# Designing an antibody against a transthyretin-like protein

Our target is a transthyretin-like family protein from *Cylicocyclus nassatus*.

Target sequence: MLYFVLFTALIVSAGSHKITVKGKFHCGKSSNATVFMELSEKDVFVEDLLNWKLVSANGEFEIHGEDDEYFSIQPYLRIRHNCNEEQMEQFYDFGRRKGEEVVDMGDIELQREYQ

Starting antibody Fv, heavy chain (HC) and light chain (LC), each numbered sequentially: VH: EVQLLESGGGLVQPGGSLRLSCAVSGITVSNSNMNWVRQAPGKGLEWIGIIRNNGGTYYATWAKGRFTISRDNSKNTVYLQMNSLRAEDTAVYYCARPVRDDYVILGLGLWGQGTLVTVSS VL: DIQMTQSPSSVSASVGDRVTITCQSSPSSNKVVYSWYQQKPGKAPKLLIYEVITLQSGVPSRFSGSGSGTDFTLTISSLQPEDFATYYCGGDDRSRRTGTFGGGTKVEIK

Every structure and outcome here is a computer prediction, with nothing measured in the lab.

## HC tyrosine 103 to histidine, LC glutamate 51 to aspartate

Should these mutations be made, recognition of the target is predicted to improve. In CDR-H3, the tyrosine hydrogen-bonds to target Glu38 and rests against Glu47. The histidine bonds to Ser40 instead and lies along Glu47, Asp48 and Leu49, while HC Arg100 switches its salt bridge from target Glu89 to Glu38. In CDR-L2, the shorter aspartate keeps the bridge to target Arg78 but loses Arg80. This mutant becomes the current lead.

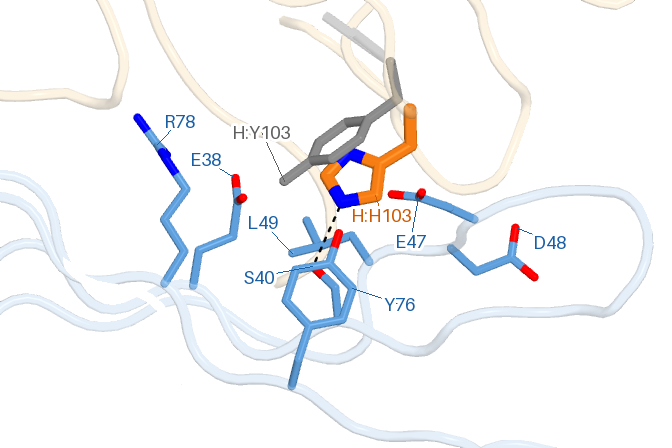
HC tyrosine 103 to histidine near target Glu38, Ser40 and Glu47, with the old side chain gray, the new orange and the target blue. Only one of the repeated predictions is pictured each time, with dashes for its possible hydrogen bonds; the text counts only contacts that most of the models share.

## LC lysine 31 to tyrosine, LC threonine 54 to tryptophan

Carrying this pair, the binder is predicted to bind better than the current lead. In CDR-L1, tyrosine meets target Leu49 and Leu50, as lysine did. In CDR-L2, threonine touches only target Arg80, whereas tryptophan also covers His81, Gln87 and Met88. That broader coverage plausibly helps, although LC Asp51 loses its bridge to target Arg78. We keep both mutations.

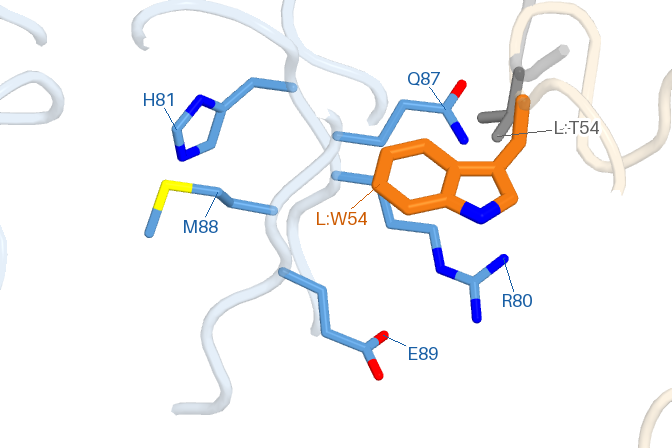
LC threonine 54 to tryptophan near target Arg80, His81, Gln87 and Met88.

## HC histidine 103 to glutamate, LC valine 33 to leucine

In this mutant, the modelled bond with the target is weaker than in the current lead. Glutamate gives up the hydrogen bond to target Ser40 and touches only Val46 and Glu47, perhaps repelled by this acidic patch. In CDR-L1, leucine adds target Leu49 to valine's Phe36 and Trp52 contacts. We keep neither.

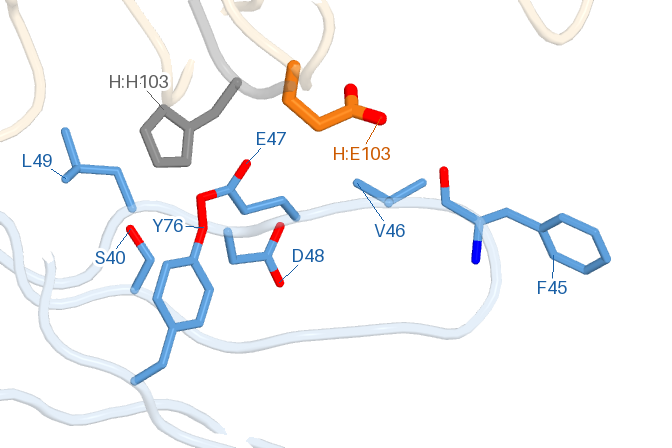
HC histidine 103 to glutamate near target Ser40, Val46 and Glu47.

## HC arginine 52 to tyrosine, HC histidine 103 to threonine, LC leucine 55 to serine

Should we make these mutations, predicted recognition deteriorates sharply. Threonine seems too short to replace histidine, losing target Glu38, Ser40, Asp48 and Leu49. In CDR-H2, arginine only grazes target Val46 and Glu47, and tyrosine finds no lasting partner. In CDR-L2, serine loses leucine's backbone hydrogen bond to target Gln87. The current lead stays.

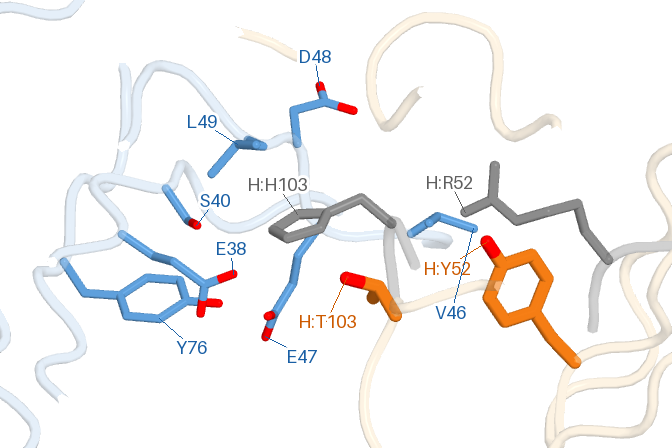
HC histidine 103 to threonine and HC arginine 52 to tyrosine near target Ser40, Val46 and Glu47.

## HC arginine 52 to glycine, LC tryptophan 54 to tyrosine

With these mutations, the binder is expected to bind far worse than the current lead. Tyrosine reaches target Phe36 and hydrogen-bonds to the Arg80 backbone, but leaves His81 and Met88. The smaller ring may cover this patch less well. Glycine removes only a glancing contact, though it could loosen CDR-H2. We discard both.

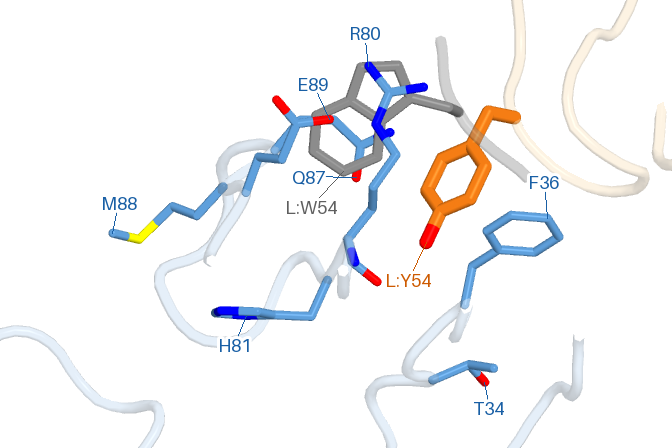
LC tryptophan 54 to tyrosine near target Phe36, Arg80, His81 and Met88.

## HC arginine 52 to lysine, LC tyrosine 50 to glutamate, LC leucine 55 to methionine

In this mutant, the computed bond is stronger than in the current lead. At framework position 50, glutamate turns a hydrogen bond with target Arg80 into a salt bridge. Methionine preserves the backbone bond to target Gln87, and lysine makes no stable contact. The charge pair is the likeliest explanation, though it is not tested alone. All three go forward in the new lead.

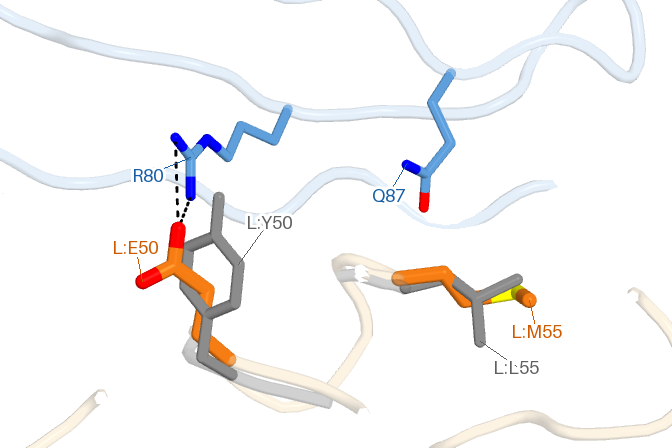
LC tyrosine 50 to glutamate and LC leucine 55 to methionine near target Arg80 and Gln87.

## HC aspartate 102 to glycine, LC isoleucine 53 to asparagine

Should these changes be made, recognition is predicted to fall steeply. In CDR-L2, isoleucine nestles against target Thr34, Phe36 and Leu54. Asparagine offers just a hydrogen bond to Thr34, probably a poor trade on a hydrophobic surface. In CDR-H3, glycine drops the contact with target Glu47, and neighboring HC His103 loses its bond to target Ser40. Neither is retained.

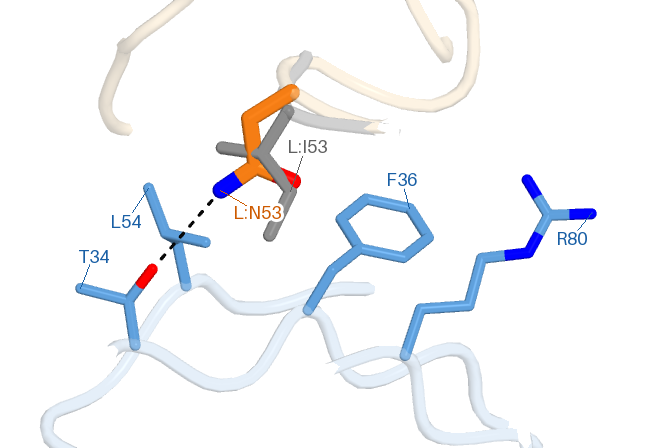
LC isoleucine 53 to asparagine near target Thr34, Phe36 and Leu54.

## HC histidine 103 to tyrosine, LC aspartate 51 to glutamate

Carrying these reversions to the starting residues, the binder is modelled to bind much worse than the current lead. Tyrosine hydrogen-bonds to target Glu38 and Ser40 but leaves Asp48 and Leu49. Glutamate bridges target Arg78 as well as Arg80, while aspartate now bridges only Arg80. Notice that added polar contacts need not mean a better fit. We keep the current lead.

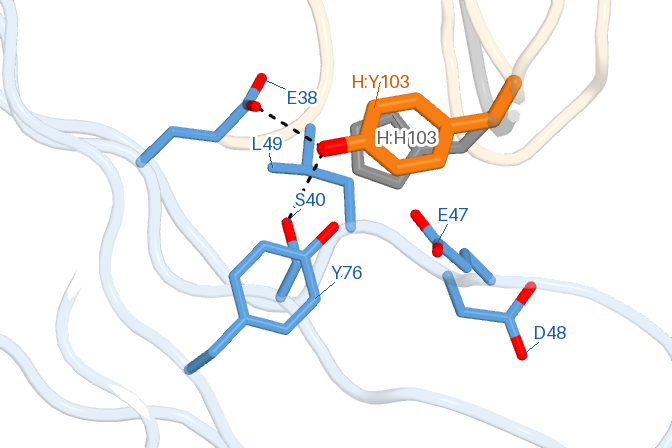
HC histidine 103 to tyrosine near target Glu38, Ser40, Asp48 and Leu49.

## LC aspartate 51 to methionine, LC isoleucine 53 to leucine

In this mutant, the predicted bond is far weaker than in the current lead. The model cannot place the binder reliably, so we have no new contacts to read. Methionine cannot supply aspartate's salt bridge to target Arg80, and leucine may fit differently against Phe36, but these are guesses. Both are dropped.

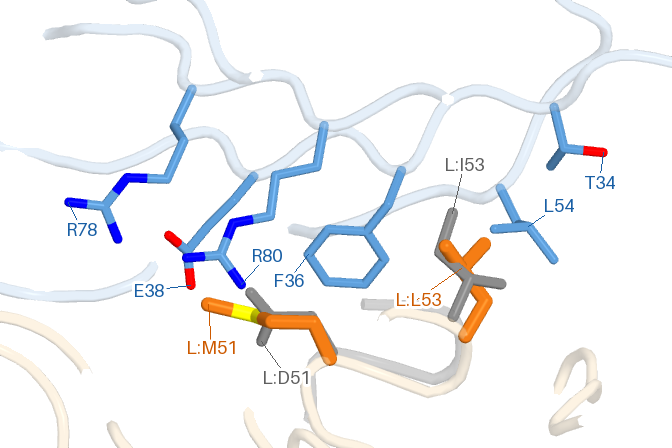
LC isoleucine 53 to leucine and LC aspartate 51 to methionine near target Phe36, Leu54 and Arg80.

## LC serine 29 to lysine, LC tyrosine 31 to arginine

Should this pair be introduced, computed recognition deteriorates. Tyrosine sits against target Leu49 and Leu50, whereas arginine merely brushes them, suggesting that its charged tip suits the leucines poorly. Nearby in CDR-L1, lysine loses serine's faint contact with target Trp52. The lead is unchanged.

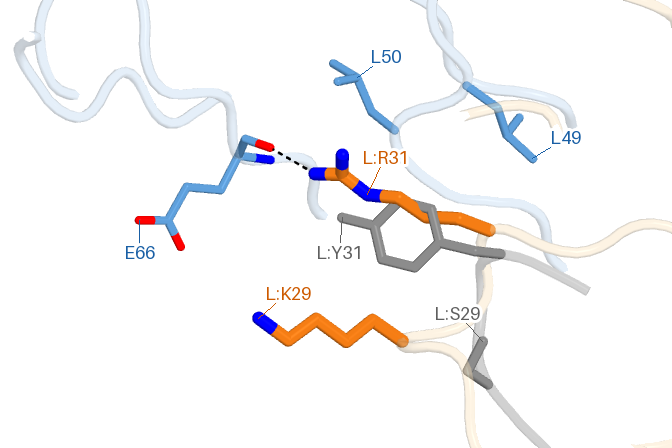
LC tyrosine 31 to arginine and LC serine 29 to lysine, with target Leu49 and Leu50.

## LC tyrosine 31 to arginine, LC aspartate 51 to glycine, LC isoleucine 53 to phenylalanine

With these mutations, the binder is expected to bind far worse than the current lead. Arginine reaches the backbone of target Glu66 but leaves Leu49. Glycine forfeits the bridge to target Arg80 and most contact with Phe36. Phenylalanine trades target Thr34 for Arg80 and His81, apparently without compensating. None goes forward.

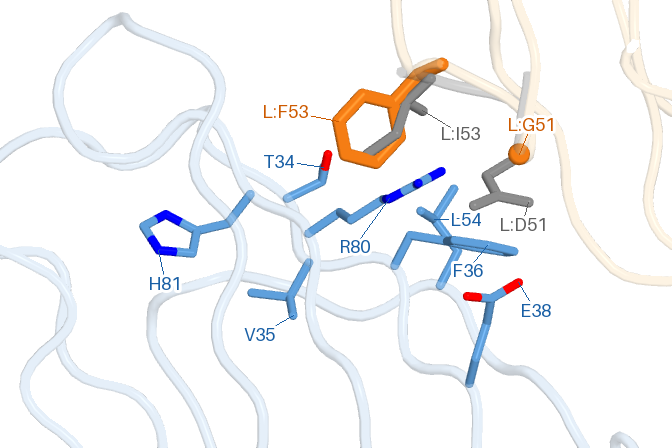
LC isoleucine 53 to phenylalanine and LC aspartate 51 to glycine near target Phe36, Arg80 and His81.

## LC valine 33 to methionine, LC glutamate 50 to tyrosine

In this mutant, the modelled bond is weaker than in the current lead. Methionine touches target Phe36 and Trp52 just as valine does. Tyrosine, however, loses the salt bridge and hardly reaches target Arg80, which supports the case for an acid here. We keep neither.

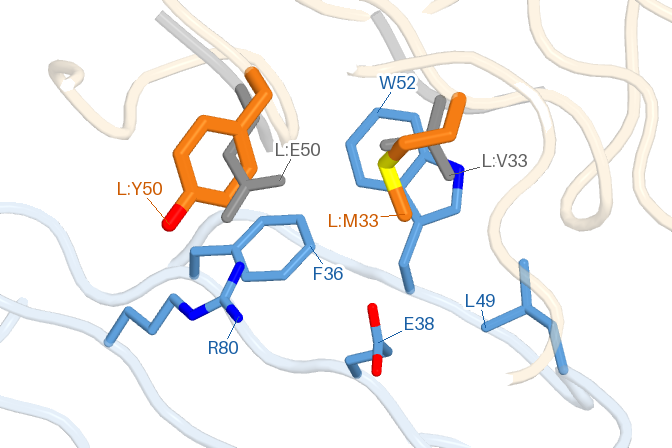
LC valine 33 to methionine and LC glutamate 50 to tyrosine near target Phe36, Trp52 and Arg80.

## HC histidine 103 to arginine, LC serine 29 to glutamate, LC tyrosine 31 to phenylalanine

Should we make these mutations, recognition is predicted to decline. Arginine looks well suited, keeping the bond to target Ser40 and forming a salt bridge with Glu47. But it leaves Glu38, and LC Arg97 loses its bridge to target Asp48. Phenylalanine holds target Leu50 without Leu49, and glutamate finds no partner. The current lead stands.

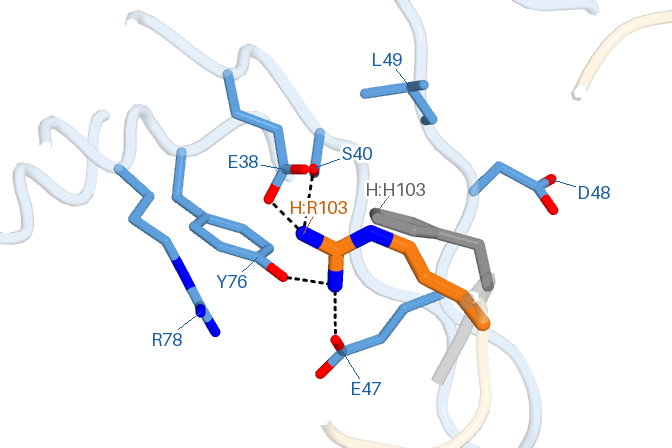
HC histidine 103 to arginine near target Ser40, Glu47 and Asp48.

## LC tyrosine 34 to aspartate, LC aspartate 51 to glutamate, LC arginine 97 to tyrosine

Carrying this set, the binder is computed to bind much worse than the current lead. Aspartate 34 gives up CDR-L1's ring contact with target Trp52, and tyrosine 97 gives up CDR-L3's salt bridge to target Asp48. Glutamate again adds a bridge to target Arg78, seemingly too little to offset the losses. We discard the set.

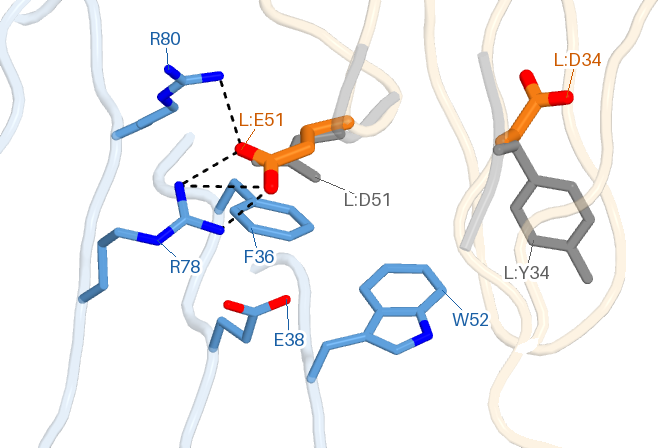
LC aspartate 51 to glutamate and LC tyrosine 34 to aspartate near target Trp52, Arg78 and Arg80.

## LC valine 32 to tryptophan, LC glutamate 50 to tryptophan, LC arginine 97 to tyrosine

In this mutant, the predicted bond is far weaker than in the current lead. CDR-L1 position 32 bonds to target Trp52 through the backbone, and its larger side chain adds no contact. Rings at 50 and 97 cannot replace the salt bridges to target Arg80 and Asp48, which probably explains much of the drop. The lead stays.

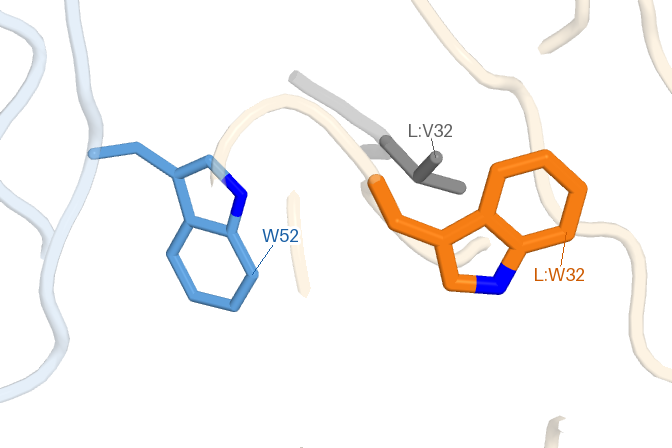
LC valine 32 to tryptophan beside target Trp52.

## HC aspartate 102 to proline, LC serine 29 to glycine, LC aspartate 51 to proline

Should these mutations be made, modelled recognition deteriorates sharply. LC Pro51 touches target Phe36 and Arg80 but offers no charge. HC Pro102 only skims target Glu47, HC Arg100 loses its bridge to target Glu38, and glycine loses serine's slight touch on Trp52. The prolines may also distort their loops. None is kept.

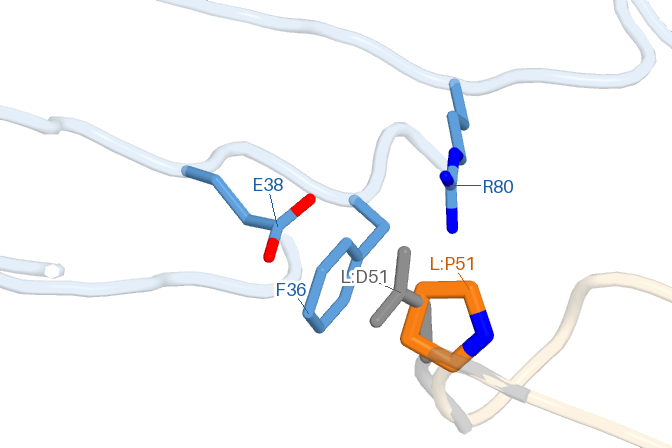
LC aspartate 51 to proline near target Phe36, Glu38 and Arg80.

## What this target wants

Our best design combines HC Lys52 and His103 with LC Tyr31, Glu50, Asp51, Trp54 and Met55. It is predicted to bind far better than the start, with a confidently modelled interface.

Final sequence: VH: EVQLLESGGGLVQPGGSLRLSCAVSGITVSNSNMNWVRQAPGKGLEWIGIIKNNGGTYYATWAKGRFTISRDNSKNTVYLQMNSLRAEDTAVYYCARPVRDDHVILGLGLWGQGTLVTVSS VL: DIQMTQSPSSVSASVGDRVTITCQSSPSSNYVVYSWYQQKPGKAPKLLIEDVIWMQSGVPSRFSGSGSGTDFTLTISSLQPEDFATYYCGGDDRSRRTGTFGGGTKVEIK

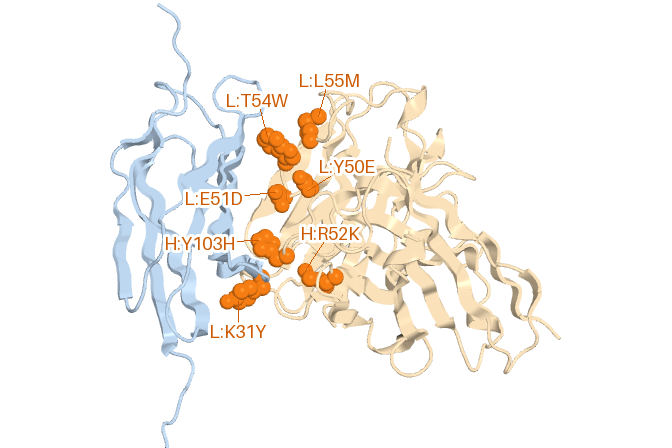
The final complex, with the target pale blue, the binder pale orange and side chains that differ from the start as orange spheres.

Because mutations always come in groups, preferences at single positions are inferences. The predictions favor acids facing target Arg80: glutamate at LC 50 and the shorter aspartate at LC 51. At the target's acidic patch, they favor histidine at HC 103, with HC Arg100 and LC Arg94 pairing with target Glu38, and LC Arg97 with target Asp48.

On the target's hydrophobic strands, they favor LC Tyr31 against Leu49 and Leu50, LC Val33 and Tyr34 around Trp52, and LC Ile53 against Phe36 and Leu54. LC Trp54 supplies a broad ring over target Arg80, Gln87 and Met88.

The predictions discourage removing those salt bridges, putting short polar side chains on the hydrophobic patches, and placing glycine or proline at LC 51 or HC 102.